Reading the interface between a minibinder and ZapA

The starting design is a 77-residue minibinder whose two helices lie against helical stretches of its target, the cell division protein ZapA from Sphingomonadales. All structures and binding effects described here come from computational prediction, and none has been measured.

Target sequence: MAEVTLSVGGYHYKLACRDGEEAHLQRLGEMVNAKAVEARSAVGNASEVRQLLLSALLFADETLERSQGDAPVAAPAIPEQLTAALERLADRIELIATRVENLNQHP

Starting binder sequence: SEYYLRLLRKPPRLLRKIAPSLGKARKIAAEVAAKNGTPEVREAQRELDEAAKELAEYERIFEHNVRTYELAQRVAN

Backbone model:
């Protein structure tokens, strides 16, 4: 038997596991922690129990989306990252639009 | 809260601006391609198709962020 420590929302959890399961459980713990961090950015500090509940609800919501045929979100983005990505996309479209207008005028 | 305000301010404005601009550019590129389907026009069409895929992905991310915020609000009561 082996043991891993998972870090979720600033709290540490010791789990017994089979030998060789350590890396897999660490990966799962990192996924749960990412949900907990996402949740904290939305509502601020929450109790340990509420952080875990919210993480579980976010995963459950994703599971329902997949069962309804929706494409999964590839990666969560905080609002600032989404804004920057949209600004870059707008700039790229403007450059392409200028090129298309030039091709329309100077065939 | 501050997070919800950030979700409401810039991304929705950008999405409303980008979608029509992309649509106009795609329409003009299609018209040019019908007249003169050069490699340059086909490349622009490919780039606009990729931009459309990115826009759709960013729309899904925005909807996810809104649902995440709404769910987090219910948990916080």
């Amino acid at each position: 038997m082996a043991e891993v420590t998972l870090s979720v929302g600033g709290y540490h959890y010791k789990l017994a596991c089979r030998d060789g399961e350590e890396a897999h459980l660490q990966r799962l713990g990192e996924m749960v922690n990412a949900k907990a961090v996402e949740a904290r950015s939305a509502v601020g500090n929450a109790s340990e129990v509420r952080q875990l509940l919210l993480s579980a609800l976010l995963f459950a919501d994703e599971t329902l989306e997949r069962s309804q045929g929706d494409a999964p979100v590839a990666a969560p983005a905080i609002p600032e990252q989404l804004t920057a990505a949209l600004e870059r996309l707008a700039d790229r479209i403007e450059l392409i639009a200028t090129r298309v207008e030039n091709l329309n005028q100077h065939p | 809260s501050e997070y919800y305000l950030r979700l409401l301010r810039k991304p929705p404005r950008l999405l409303r601006k980008i979608a029509p601009s992309l649509g106009k550019a795609r329409k003009i590129a299609a018209e040019v391609a019908a007249k003169n389907g050069t490699p340059e026009v086909r490349e622009a069409q490919r780039e606009l198709d990729e931009a459309a895929k990115e826009l759709a992905e960013y729309e899904r991310i925005f909807e996810h962020n809104v649902r995440t915020y709404e769910l987090a609000q219910r948990v916080a009561n």

The binder's first helix follows the target from Pro79 to Asn104, presenting mostly nonpolar side chains. The second helix runs back along the same stretch, forming salt bridges with target Arg99 and Arg92. It then passes a target loop around Val73 and ends against a helical region that includes target Glu38, Arg50, Leu54 and Asp61. Each trial makes one substitution in the running best, which at first is this design.

Is alanine 51 to leucine a neutral change as far as binding goes? Yes, it is predicted to be neutral. In the binder's second helix, Ala51 rests against target Ile93. Leucine keeps that contact and also reaches target Leu89 and Arg92, but binder Glu54 loses touch with target Leu89, and binder Ile28 with target Asn104. The gains and losses may cancel, and alanine stays.

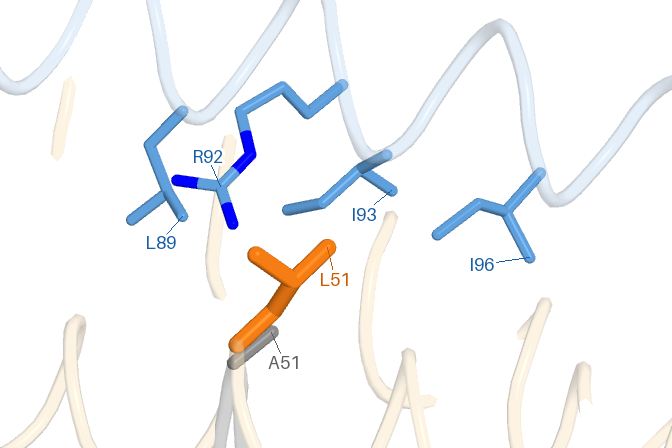
Alanine 51 to leucine, with the old side chain in gray, the new one in orange, and target Leu89, Arg92, Ile93 and Ile96 in blue. The close-ups each come from a single predicted structure, whose polar contacts are dashed; the text counts only contacts that most of the models share.

Is the asparagine 77 to glutamate variant predicted to be the better binder? No, it comes out comparable. The binder's last residue, Asn77, only grazes target Arg50, whereas glutamate lies against it and forms a salt bridge. A charge pair at a chain end may be too mobile and exposed to add much, and the substitution is not kept.

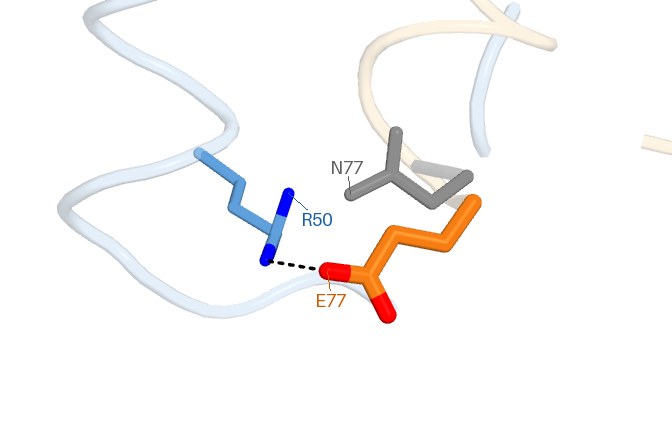
Asparagine 77 to glutamate, beside target Arg50.

Would the serine 21 to arginine variant bind more weakly than the running best, or more strongly? Probably neither, as the two are modelled as roughly equal. Ser21, in the binder's first helix, hardly reaches target Ile93. The longer, positive arginine forms salt bridges with target Glu94 and Glu101, but the cost of ordering it and displacing water may offset them. Serine remains.

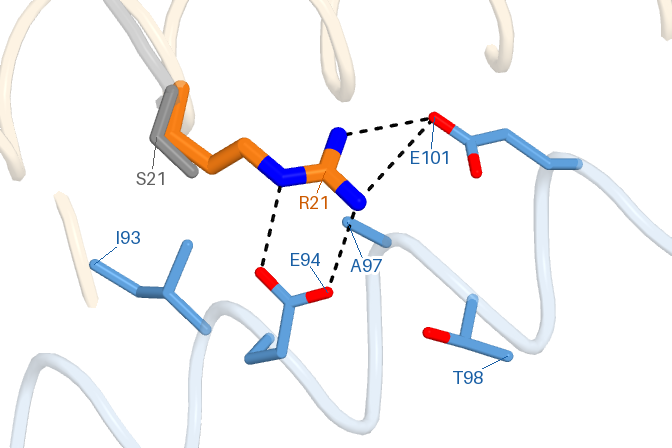
Serine 21 to arginine, with target Ile93, Glu94, Ala97, Thr98 and Glu101.

Is arginine 60 to phenylalanine an upgrade over the running best? No, the prediction is a sideways move. From the binder's second helix, Arg60 touches Ala71 in the target loop and hydrogen bonds to the backbone of target Pro72. Phenylalanine cannot make that bond and settles against target Asp70 instead, which perhaps compensates. Arginine is retained.

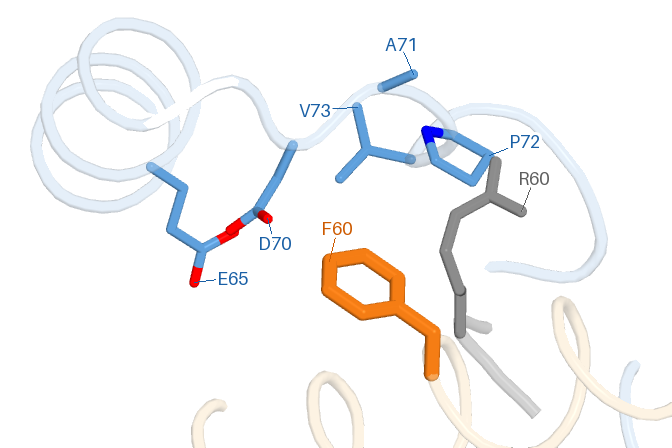
Arginine 60 to phenylalanine, near target Asp70, Ala71, Pro72 and Val73.

Is glutamate 43 to glutamine neutral for binding? Yes, the computed result is about the same. This position in the binder's second helix makes only glancing contact with target Arg99, before and after. The negative charge seems to contribute little from there, and the running best is unchanged.

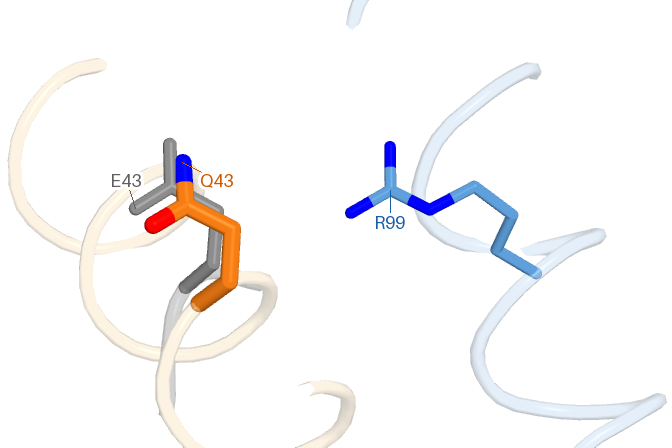
Glutamate 43 to glutamine, shown with target Arg99.

Is the proline 11 to asparagine variant predicted to be the better binder? Yes, it is predicted to be better. Pro11, in the binder's first helix, touches target Leu82. Asparagine keeps that contact, extends to target Thr83 and Leu86, and hydrogen bonds to both Thr83 and the backbone of target Pro79. Nearby, binder Ser1 gains a hydrogen bond to the backbone of target Ser41 and binder Tyr3 meets target Glu80, although binder Leu14 parts from target Glu87. The new hydrogen bonds plausibly drive the gain, and removing a proline may also ease the helix. Asn11 is carried forward.

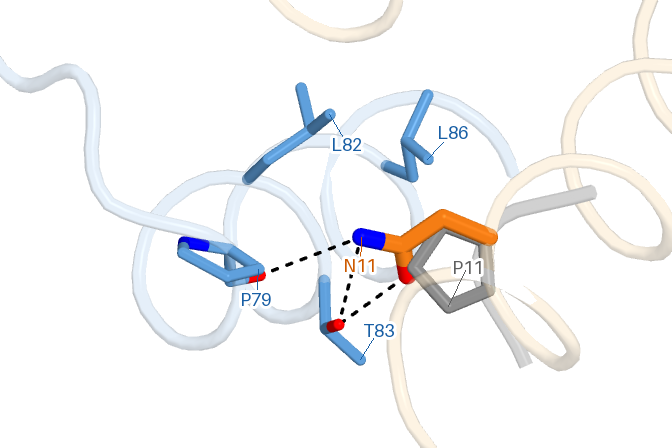
Proline 11 to asparagine, among target Pro79, Leu82, Thr83 and Leu86.

Would the glutamate 47 to aspartate variant bind more weakly than this new running best, or more strongly? The two are expected to be roughly equal. In the binder's second helix, either acid lies against target Ile96 and forms a salt bridge with target Arg99. The long arginine can probably accommodate a shorter partner. Glutamate stays.

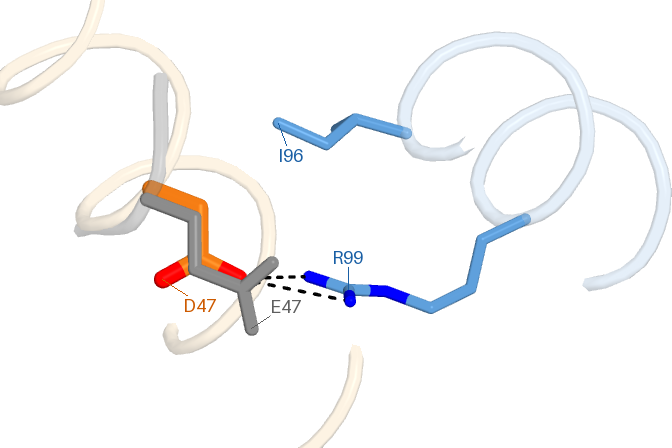
Glutamate 47 to aspartate, with target Ile96 and Arg99.

Is arginine 67 to tyrosine an upgrade for binding? No, it is a predicted downgrade. Arg67, late in the binder's second helix, forms salt bridges with target Asp61 and Glu65. Uncharged tyrosine gives these up and only brushes Asp61, while binder His64 loses its hydrogen bond to target Glu38. Some nonpolar contacts appear elsewhere, but they apparently cannot replace a positive charge facing this acidic patch. Tyrosine is set aside.

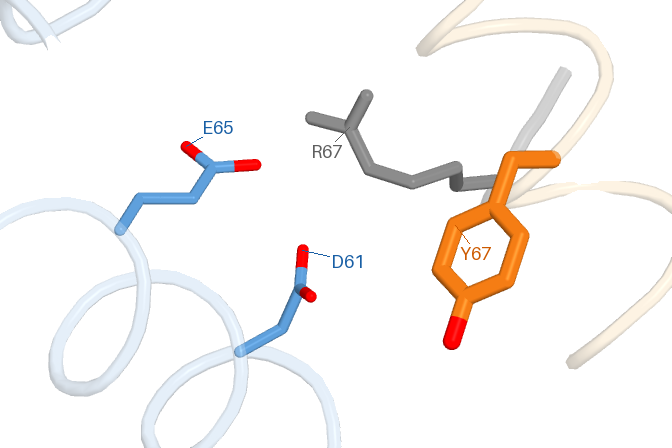
Arginine 67 to tyrosine, opposite target Asp61 and Glu65.

Is arginine 67 to lysine a neutral change for binding? No, it is predicted to be beneficial. Lysine keeps the positive charge and the salt bridges to target Asp61 and Glu65 that tyrosine gives up, which supports the idea that charge matters here. The contacts do not explain why it outdoes arginine. Lys67 joins Asn11 in the running best.

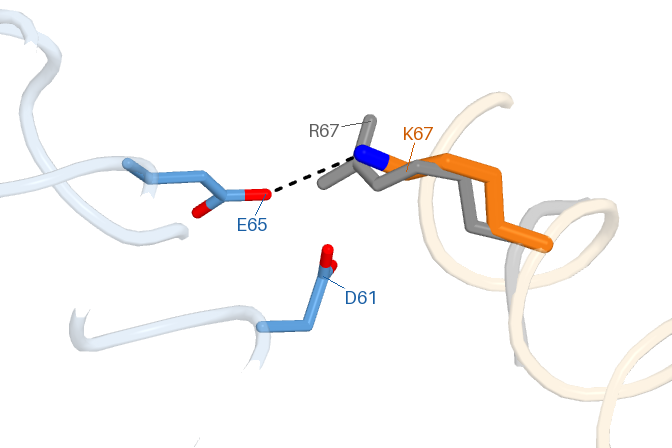
Arginine 67 to lysine, opposite target Asp61 and Glu65.

Is the arginine 60 to leucine variant predicted to bind better? No, it is predicted to be worse. In the running best, binder Arg60 now hydrogen bonds to the backbone of target Ala71 and leans on target Val73. Leucine finds no lasting contact with the target. Phenylalanine, tolerated in the starting design, still reaches the loop, so reach may matter more than charge, though the two trials begin from different designs. Arginine stays.

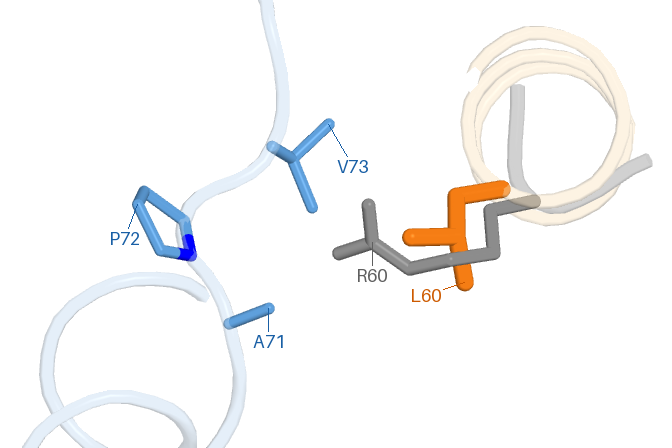
Arginine 60 to leucine, near target Ala71, Pro72 and Val73.

Would the valine 75 to tyrosine variant bind more weakly or more strongly? Far more weakly, according to the prediction. Near the end of the binder's second helix, Val75 nestles against target Arg50 and Leu54. Its backbone hydrogen bond to Arg50 survives the substitution, but the tyrosine side chain leaves both residues for target Leu57. Binder Ile18 also loses target Leu89 and binder Arg60 loses target Val73, while binder Ile61 picks up target Pro76. The ring may be too bulky for the valine's site, shifting the wider interface. Valine is kept.

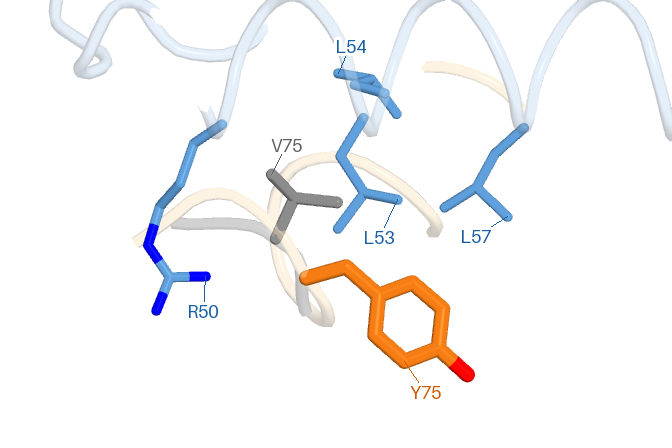
Valine 75 to tyrosine, with target Arg50, Leu53, Leu54 and Leu57.

Is isoleucine 61 to proline an upgrade over the running best? No, it is computed to be a large downgrade. Ile61, in the binder's second helix, spans target Val73 and Leu82. The variant cannot be placed reliably on the target, so its contacts are unknown. Proline lacks the backbone hydrogen that helical bonding uses, so it may distort the helix as well as remove a useful nonpolar side chain. Isoleucine remains.

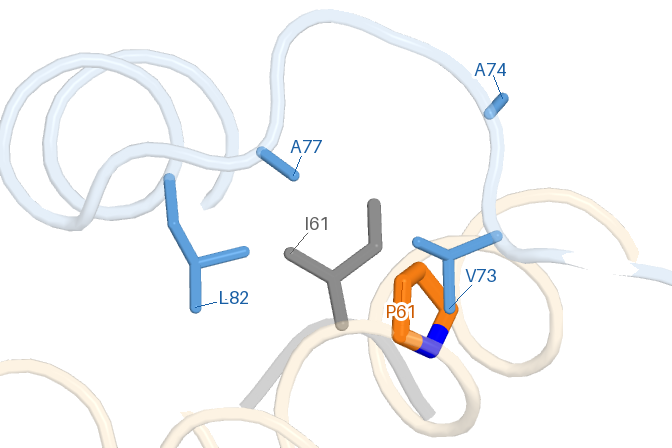
Isoleucine 61 to proline, with the variant overlaid on the earlier design's pose beside target Val73, Ala74, Ala77 and Leu82.

Is asparagine 11 to isoleucine neutral as far as binding goes? No, it is modelled as detrimental. Isoleucine makes nonpolar contact with target Pro79, Leu82 and Leu86, but cannot supply asparagine's hydrogen bonds to target Thr83 and the Pro79 backbone. Other contacts shift too, with binder Phe62 losing target Leu82. Since asparagine outperforms both proline and isoleucine, its polar amide probably matters beyond the mere removal of proline. Asn11 stays.

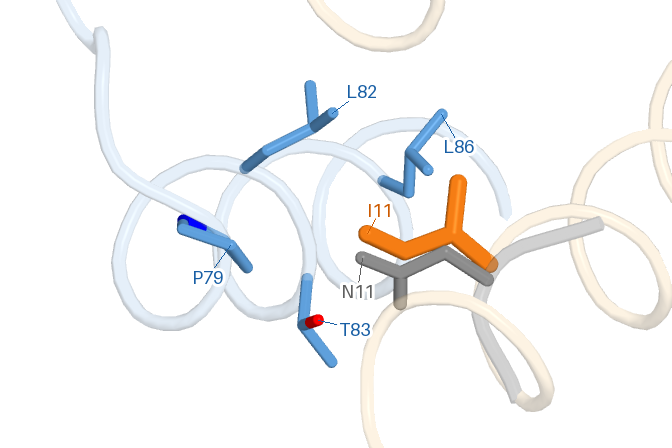
Asparagine 11 to isoleucine, among target Pro79, Leu82, Thr83 and Leu86.

Is the glutamate 57 to aspartate variant predicted to be the better binder? No, it comes out worse. In the running best, Glu57 reaches from the binder's second helix to hydrogen bond with the backbone of target Ala74. Aspartate holds no consistent target contact, and binder Arg60 slips off target Val73. The shortening tolerated at position 47 seems costly here, perhaps because a backbone partner adjusts less readily than an arginine side chain. Glutamate is retained.

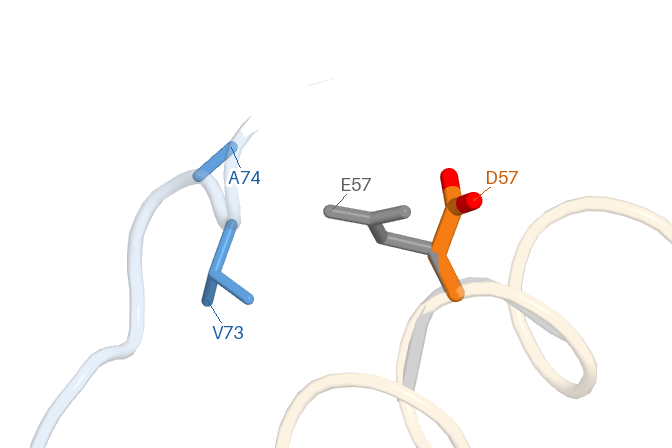
Glutamate 57 to aspartate, beside target Val73 and Ala74.

Would the isoleucine 28 to glutamate variant bind more weakly than the running best, or more strongly? Weaker binding is expected. Ile28, in the binder's first helix, sits against target Val100, which glutamate scarcely meets. A charged group is a poor partner for valine, and the lost nonpolar contact is the likely cause. The substitution is dropped.

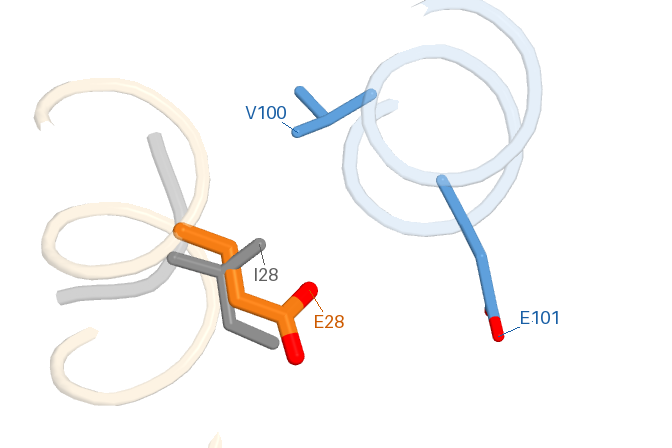
Isoleucine 28 to glutamate, with target Val100 and Glu101.

Is phenylalanine 62 to serine an upgrade for binding? No, the prediction is a downgrade. The ring of Phe62, in the binder's second helix, rests on target Leu82, which is almost out of reach for the small, polar serine. Binder Ser1 also loses its hydrogen bonds to target Ser41 and Ala42, and binder Ile18 loses target Leu89. The ring may therefore both cover Leu82 and help position the first helix. Phenylalanine stays.

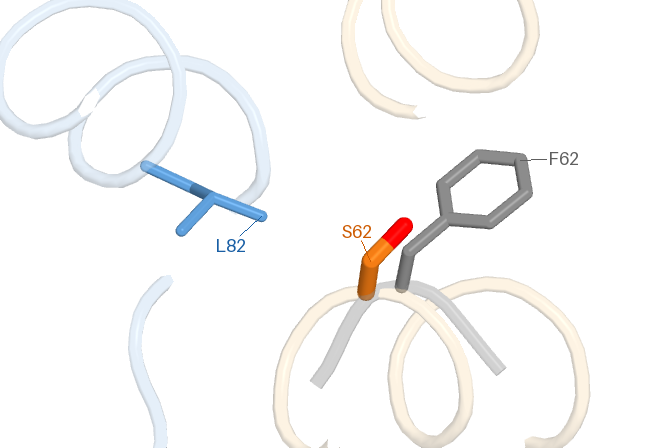
Phenylalanine 62 to serine, beside target Leu82.

The best design overall carries proline 11 to asparagine and arginine 67 to lysine. It is predicted to bind far better than the starting design, and its interface is modelled with confidence.

Final binder sequence: SEYYLRLLRKNPRLLRKIAPSLGKARKIAAEVAAKNGTPEVREAQRELDEAAKELAEYERIFEHNVKTYELAQRVAN

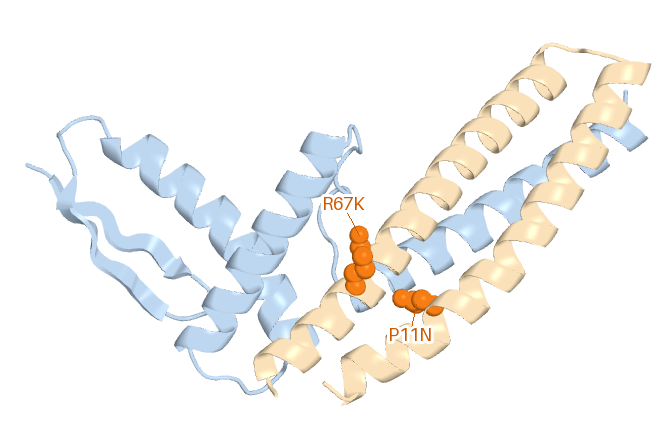
The whole final complex, with the target in pale blue, the binder in pale orange, and the substituted Asn11 and Lys67 side chains as orange spheres.

Against this target, the predictions favor a long nonpolar face along the ZapA helix from Leu82 to Val100. Binder Leu14, Leu15, Ile18, Leu22, Ile28, Leu48, Leu55, Tyr58, Ile61 and Phe62 supply much of it, although only positions 28, 61 and 62 among them are tested. Around that face, they favor a hydrogen-bonding asparagine at binder position 11 and a positive charge, preferably lysine, at 67, facing target Asp61 and Glu65. They also favor side chains at binder positions 57 and 60 that are long enough to reach the target loop, and a compact nonpolar residue at 75.

The predictions weigh most heavily against proline at binder position 61 and a bulky tyrosine at 75. They also discourage trading the nonpolar side chains at 28 and 62 for charged or small polar ones. Extra salt bridges at 21 or 77 and extra bulk at 51 bring no clear predicted benefit, so a new contact alone is not enough reason to keep a substitution.